A nanobody against the Enterococcus prophage maintenance system killer protein

Target sequence: MTIYLTAKDIIRTNAKVISRFSEGETIGVKEAHSLDMTIKQPSQAVFEKELYPTIYDKASILVINLVTKRPFHNGNKRTAFVAKITFLELNGYTTSFSQQEAIHFILDITVIDTPTT

Starting nanobody sequence: QVQLQESGGGLVAAGGSLRLSCAASGNTSSINGMGWYRQAPGKERELVASISIVGRTYYADSVKGRFTISRDNAKNTVYLAMASLKPEDTAVYYCAADEAPLSVVILAVLDVWDYWGQGTQVTVSS

Here is the predicted structure of the unmutated complex.
Amino acid sequence: MTIYLTAKDIIRTNAKVISRFSEGETIGVKEAHSLDMTIKQPSQAVFEKELYPTIYDKASILVINLVTKRPFHNGNKRTAFVAKITFLELNGYTTSFSQQEAIHFILDITVIDTPTT
Amino acid sequence: QVQLQESGGGLVAAGGSLRLSCAASGNTSSINGMGWYRQAPGKERELVASISIVGRTYYADSVKGRFTISRDNAKNTVYLAMASLKPEDTAVYYCAADEAPLSVVILAVLDVWDYWGQGTQVTVSS
């Protein structure tokens, strides 16, 4: 049985990401309908067949929606990365990267997200 | 609110063993991840080990193979079994707990845990 992240889980994730890497930026949901759709899509089925049948497929659509629909004011890409890793581990998949590798990846996402003046 | 209380610290000879305990009280049903940090004099606080609500564990390289983290969810208690202790393991050990269902590696990276204990001293004599 798949363990899904709730809206509360992802909202709390966004707050922690901002607190650690983007202190001072606005925390919170910008588009409530986008967040609701983002949370529900991994479990969607059409004609009683799941649209995203594997754990990897589910993780991928969750990340894609967080990145493209941007339901939060800030930190959407970083929240997507953290949510992906968390979802995978809750559902029995282990990541092999170290603490330092995770830090480097999250910092690189910030460079990509931050517009240059 | 959650309160964390560490116990089991003390003085031990090099090569010896200790078992730390950290009991959570208060609104403990909200706790997801738990972990142990340590801080030696003049050094930055560092993660020692963490454990998720489903029992996934992460260890710092410096303690891997020597330390074991475990938890008793019914008692809301996390343990750190420390073996083959070295003088460089001397530090104040802190318990931490978090309400977010984050992976154990992500908890270490974010280092923004909701609750912290007061610490317990571990001293390893040569």

The site is mostly helical. It includes the target's charged Asp9, Arg12, Lys16, Arg20 and Glu89, and its hydrophobic Phe21, Val82, Ile85, Leu90 and Phe97. The starting nanobody meets it chiefly through CDR3. Numbering runs sequentially along each chain, not by an antibody scheme.

Every structure and change in binding here is computed, not measured. All mutations are in the binder, and each mutant is compared with the template, the best design up to that point.

1. Q: True or false: with glutamate 99 to glutamine, the binder is predicted to bind less well than the template. A: False; it is predicted to bind about as well. In CDR3, Glu99 forms a salt bridge with target Arg12. Neutral Gln99 hydrogen-bonds to that arginine and rests against it, which apparently compensates. The template stays.

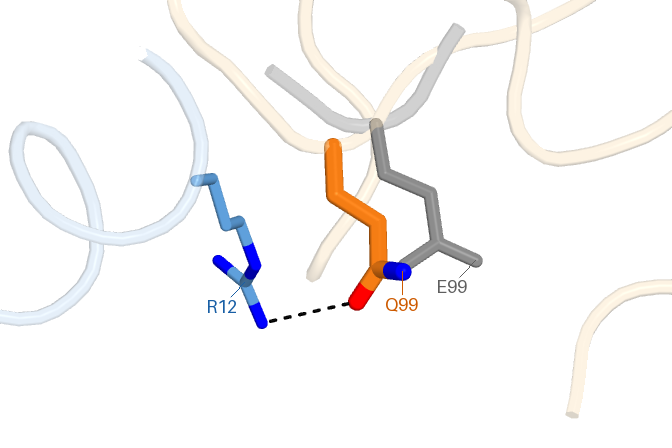
Glutamate 99 to glutamine beside target Arg12, with the old side chain gray, the new one orange and target residues blue. These views use one predicted model apiece and draw its polar contacts as dashes; the discussion ignores those that don't recur across predictions.

2. Q: Should I expect alanine 100 to glutamate, valine 105 to leucine and leucine 110 to tyrosine to boost binding? A: No, expect a steep decline. In the template, these CDR3 positions meet the target at Arg12 and Lys16, at Phe97, and at Arg20 and Phe21, respectively. The mutant cannot be placed reliably, so no single mutation can be blamed. All are dropped.

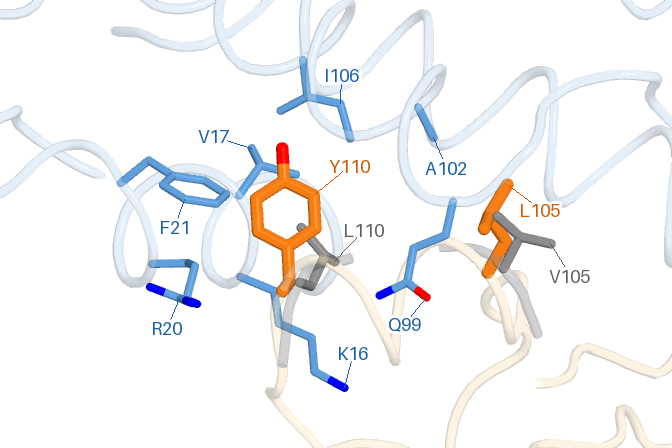
Leucine 110 to tyrosine and valine 105 to leucine, with target residues including Arg20, Phe21 and Gln99.

3. Q: True or false: tyrosine 58 to asparagine would boost predicted affinity. A: False; it stays about level. This CDR2 position only grazes target Gln99 with either side chain, so the ring probably contributes little in this pose. Tyr58 stays.

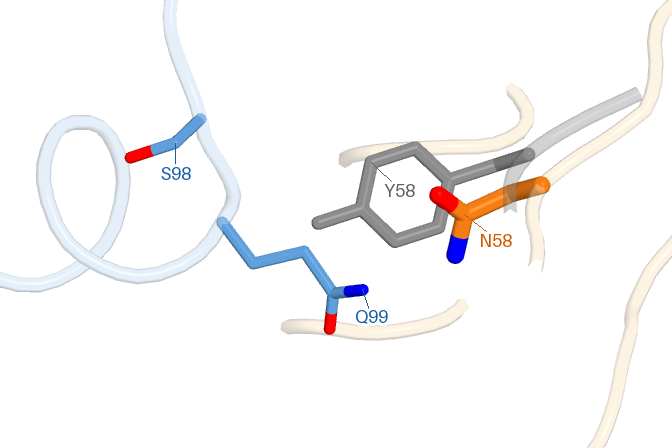
Tyrosine 58 to asparagine near target Ser98 and Gln99.

4. Q: How would you characterise the impact of proline 101 to leucine and leucine 102 to proline on the bound state? A: It is predicted to be destabilised. Pro101 rests on target Asp9, while Leu102 only brushes the surface. Moving the proline may bend CDR3 unfavorably, but the mutant's placement is too uncertain to tell. Neither mutation is kept.

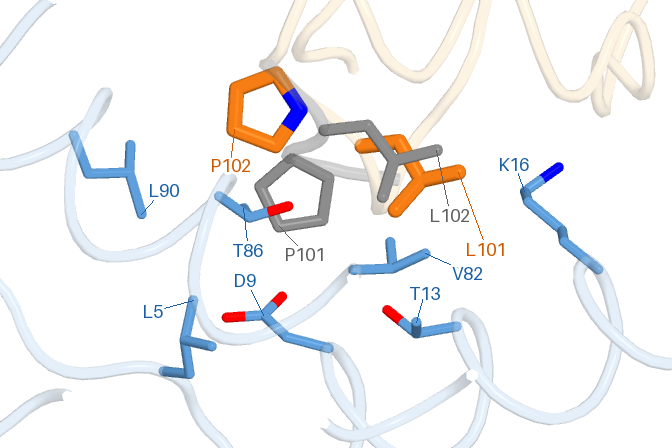
Proline 101 to leucine and leucine 102 to proline near target Asp9, Thr13, Thr86 and Leu90.

5. Q: Is the mutant with alanine 100 to leucine, alanine 108 to serine and leucine 110 to tyrosine an upgrade or a downgrade for binding? A: Neither; the prediction is a sideways move. Leu100 adds contact with target Asp9, and Ser108 keeps the backbone hydrogen bond to target Gln99. Tyr110 leaves target Arg20 and Phe21 for Lys16, while binder Glu99 gains a salt bridge to target Lys8. Gains and losses may cancel, and the template stays.

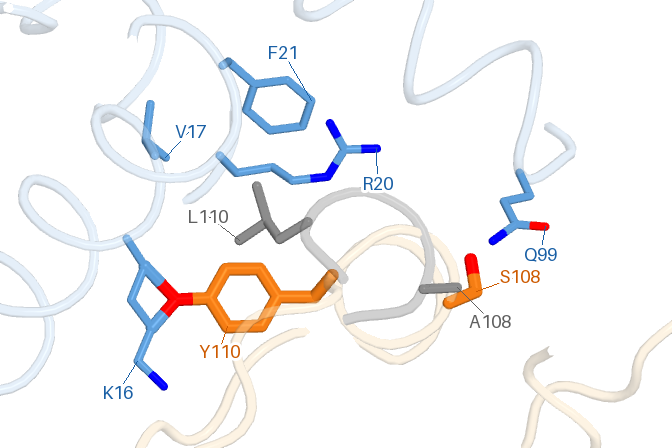
Leucine 110 to tyrosine and alanine 108 to serine, with target Lys16, Arg20, Phe21 and Gln99.

6. Q: True or false: with proline 101 to threonine, valine 109 to tyrosine and aspartate 111 to glycine, predicted binding falls below the template's. A: False; it is predicted to bind better. Thr101 hydrogen-bonds to target Asp9, which proline cannot do, and reaches target Leu90. Tyr109 gives up a backbone hydrogen bond to target Arg20 but lies against Phe21, Ile103 and Ile106. Gly111 loses only a glancing contact. This mutant cannot separate their effects, and all three enter the template.

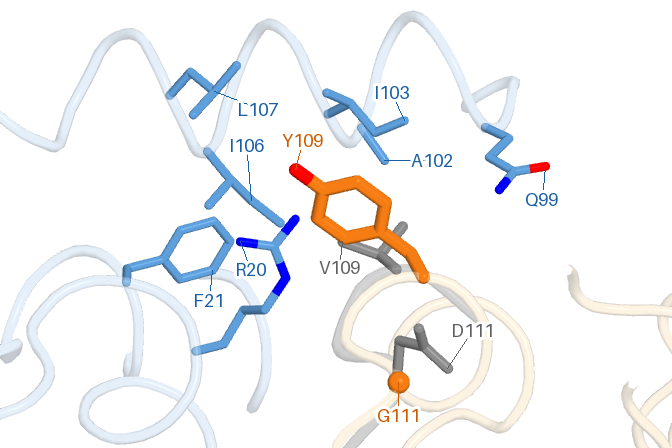
Valine 109 to tyrosine and aspartate 111 to glycine near target Arg20, Phe21, Ile103 and Ile106.

7. Q: Should I expect alanine 100 to serine with leucine 110 to glutamine to boost binding? A: No, expect a large drop. Ala100 sits against target Arg12, and Leu110 against target Arg20 and Phe21. Both replacements are polar and may suit those nonpolar contacts poorly, though no dependable model of the complex emerges. Both are discarded.

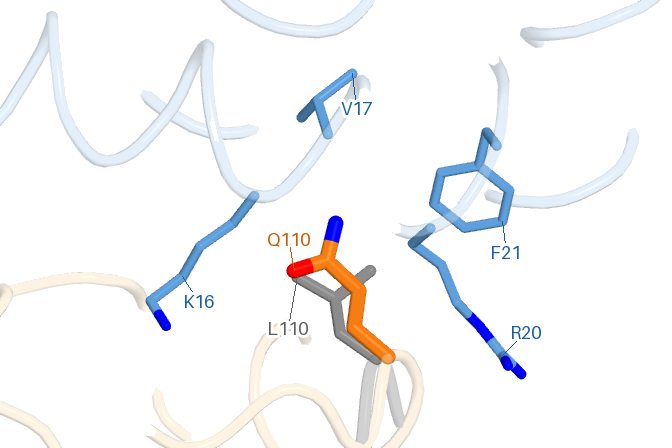
Leucine 110 to glutamine beside target Lys16, Val17, Arg20 and Phe21.

8. Q: True or false: aspartate 98 to tyrosine with serine 103 to leucine would raise predicted affinity. A: False; it falls sharply. Tyrosine cannot keep Asp98's salt bridge to target Lys16. Leucine adds bulk where Ser103 nestles by target Ile85, Thr86 and Glu89. Either could be responsible, and the mutant's position is uncertain. The template stays.

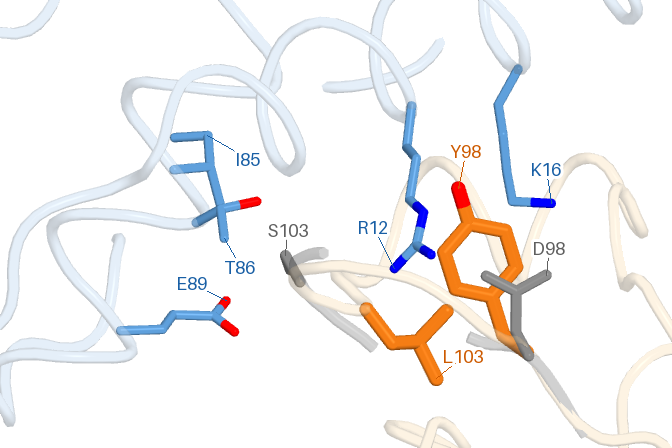
Serine 103 to leucine and aspartate 98 to tyrosine, laid onto the template's pose near target Lys16, Ile85, Thr86 and Glu89.

9. Q: What does serine 103 to alanine do to the bound state? A: It is predicted to be stabilised. Ser103 hydrogen-bonds to target Glu89 and, through its backbone, to Thr86, whereas Ala103 holds no consistent contact. The binder shifts: its Leu102 meets target Asp9 and Leu90, its framework Leu47 makes a backbone hydrogen bond to target Gln99, and its Glu99 loses target Arg12. The gain may come from this repositioning. Ala103 joins the template.

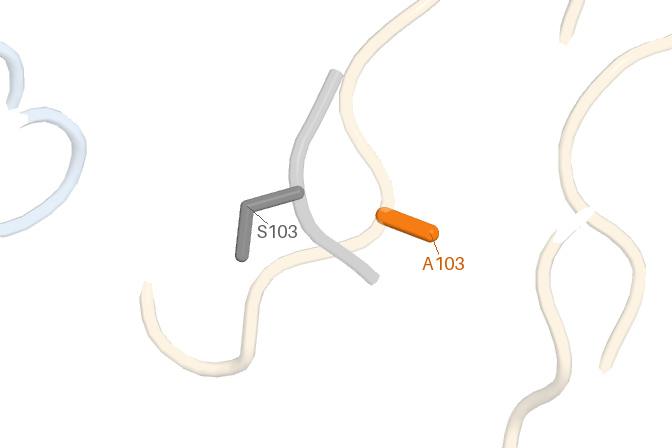
Serine 103 to alanine, with the old binder laid onto the new pose and no target residue close enough to draw.

10. Q: For binding, is alanine 100 to valine an upgrade or a downgrade? A: A large predicted downgrade. Valine still touches target Arg12, but the binder moves and its Asp98 loses the salt bridge to target Lys16, despite new CDR2 contacts. Leucine was tolerated here in mutant 5, so branching next to the backbone may matter more than size. Ala100 stays.

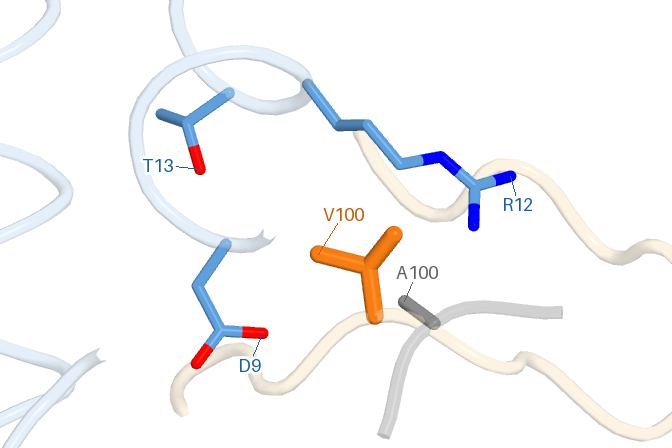
Alanine 100 to valine near target Asp9, Arg12 and Thr13.

11. Q: True or false: with isoleucine 106 to methionine, the binder is expected to bind less well than the template. A: True, predicted binding weakens. Met106 keeps target Val82 and Ile85 and reaches target Ile106, but loses Thr86, Phe97 and a backbone hydrogen bond to Glu89. The binder also shifts, suggesting that methionine fits poorly with the loop as it stands. The mutation is not kept.

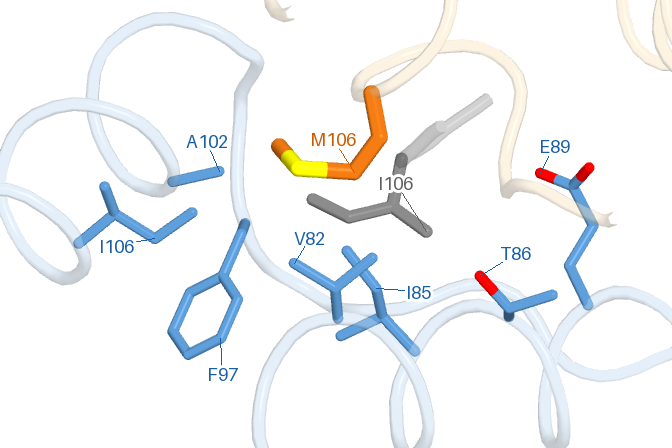
Isoleucine 106 to methionine among target Val82, Ile85, Thr86, Phe97 and Ile106.

12. Q: Should I expect isoleucine 106 to methionine with tyrosine 109 to valine to boost binding? A: Yes, a boost is predicted. The pose shifts, and Met106 reaches target Phe81 while holding Val82, Ile85 and Phe97. Tyr109 had come to lie along target Phe97 to Ala102; Val109 returns to a backbone hydrogen bond with target Arg20 and touches Phe21. Binder Glu99 regains its salt bridge to target Arg12. Only position 109 differs from mutant 11, so the smaller valine seems to let methionine settle. Both enter the template.

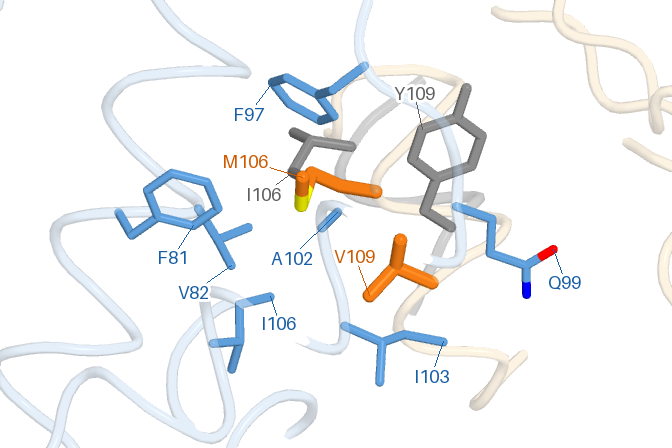
Isoleucine 106 to methionine and tyrosine 109 to valine, with target Phe81, Val82, Phe97, Gln99 and Ile103.

13. Q: True or false: aspartate 98 to glutamine, threonine 101 to histidine and leucine 102 to valine would boost predicted affinity. A: False; it drops steeply. Gln98 loses the salt bridge to target Lys16, and Val102 leaves that lysine too. His101 still meets target Asp9 and Leu90, but binder Glu99 loses its salt bridge to target Arg12. The lost charge pairing is a plausible cause, though no mutation is isolated. None is kept.

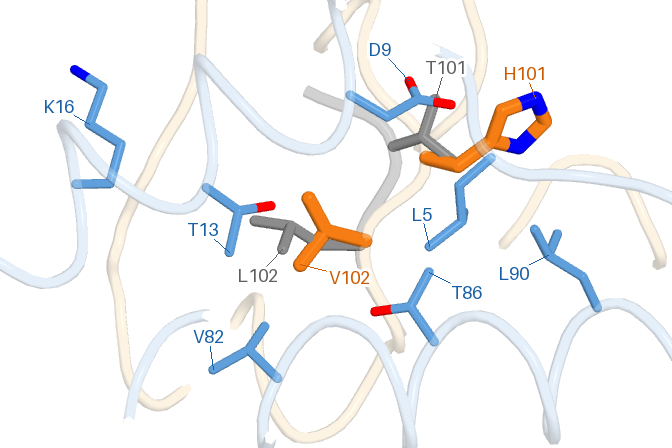
Threonine 101 to histidine and leucine 102 to valine near target Asp9, Lys16, Thr86 and Leu90.

14. Q: How would you characterise the impact of leucine 110 to tyrosine on the bound state? A: The modelled complex is destabilised. Both side chains touch target Lys16, Val17, Arg20 and Phe21, but binder Met106 now loses target Phe81 and Phe97. In this template, the larger ring may nudge CDR3 out of place. Leu110 stays.

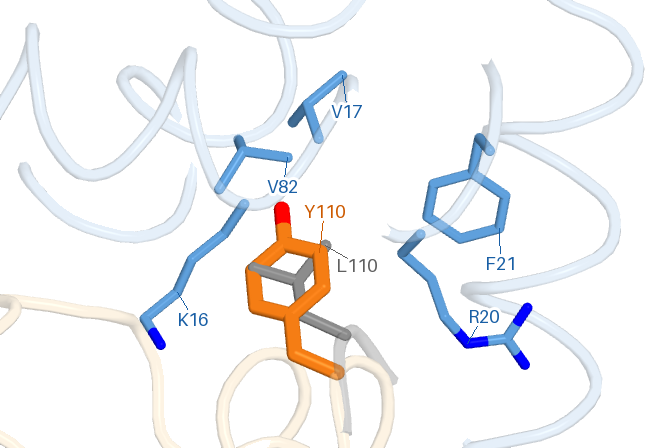
Leucine 110 to tyrosine against target Lys16, Val17, Arg20 and Phe21.

15. Q: For binding, is valine 105 to leucine an upgrade or a downgrade? A: Neither; predicted binding hardly moves. Leu105 keeps target Phe97 and adds Gln99, while binder Met106 and Ala108 lose contact with those same residues, respectively. It looks like an even trade, and Val105 stays.

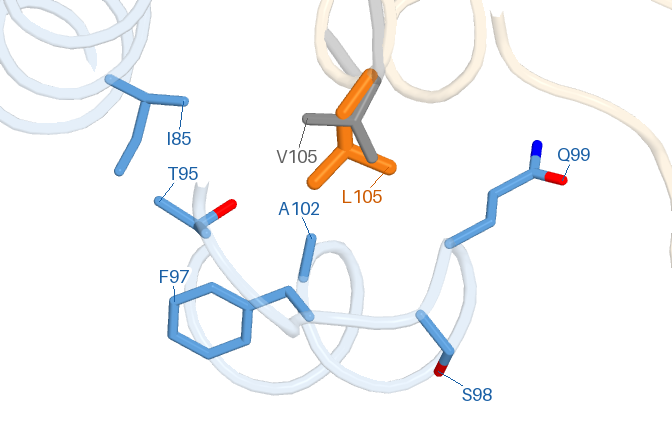
Valine 105 to leucine near target Phe97 and Gln99.

16. Q: True or false: with threonine 101 to proline, predicted binding is poorer than the template's. A: True, it is expected to bind less well. Proline still touches target Asp9 and Leu90 but has no donor for the hydrogen bond to Asp9. This reversal suggests that the bond matters and that threonine helped mutant 6. Thr101 stays.

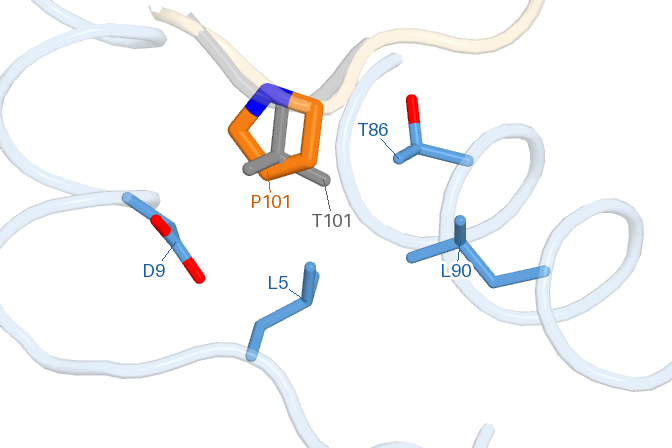
Threonine 101 to proline beside target Asp9 and Leu90.

17. Q: Should I expect valine 104 to alanine to boost binding? A: Yes, a boost is likely. Either residue hydrogen-bonds to target Glu89 through its backbone. With alanine, binder Ser52 in CDR2 also bonds to Glu89, perhaps because the smaller side chain leaves room. Ala104 joins the template.

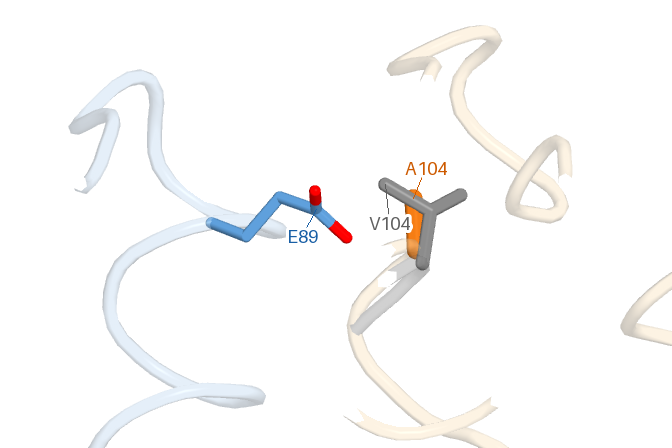
Valine 104 to alanine beside target Glu89.

18. Q: True or false: methionine 106 to tryptophan would boost predicted affinity. A: False; it goes down. Trp106 keeps target Phe81, Val82, Ile85 and Phe97, adds Ala102 and Ile106, and hydrogen-bonds to the backbone of Val82. These contacts do not explain the decline, although the rigid ring may strain the fit. Met106 stays.

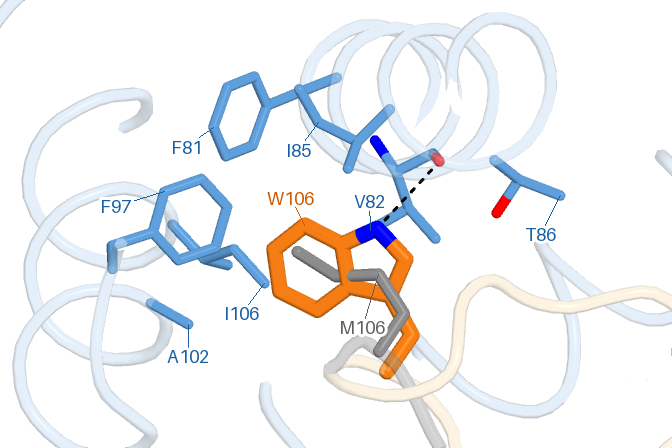
Methionine 106 to tryptophan among target Phe81, Val82, Ile85, Phe97 and Ile106.

The best design overall is mutant 17, which has a confidently modelled interface and is predicted to bind far better than the start. It carries proline 101 to threonine, serine 103 to alanine, valine 104 to alanine, isoleucine 106 to methionine and aspartate 111 to glycine.

Final sequence: QVQLQESGGGLVAAGGSLRLSCAASGNTSSINGMGWYRQAPGKERELVASISIVGRTYYADSVKGRFTISRDNAKNTVYLAMASLKPEDTAVYYCAADEATLAAVMLAVLGVWDYWGQGTQVTVSS

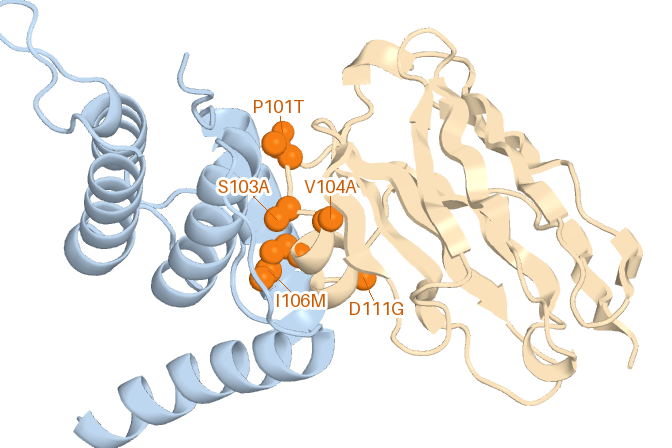
The whole final complex, with the target pale blue, the binder pale orange and side chains that differ from the start as orange spheres.

What does this target want? The predictions favor a CDR3 with a hydrophobic middle and polar anchors. Flexible Met106 fits among target Phe81, Val82, Ile85 and Phe97 when paired with Val109. Leu110 covers target Val17, Arg20 and Phe21, and either valine or leucine serves at binder position 105. Among the anchors, Thr101 donates a hydrogen bond to target Asp9, and Asp98 and Asp114 pair with target Lys16. Glu99 meets target Arg12, though glutamine does about as well in the starting design.

The predictions also favor alanine at binder positions 103 and 104, where the final backbone bonds to target Thr86 and Glu89. They argue against valine at 100, proline at 101, tryptophan at 106, tyrosine at 110, and tyrosine at 109 alongside Met106. Replacing Asp98 looks risky too, although it is only tested together with other mutations.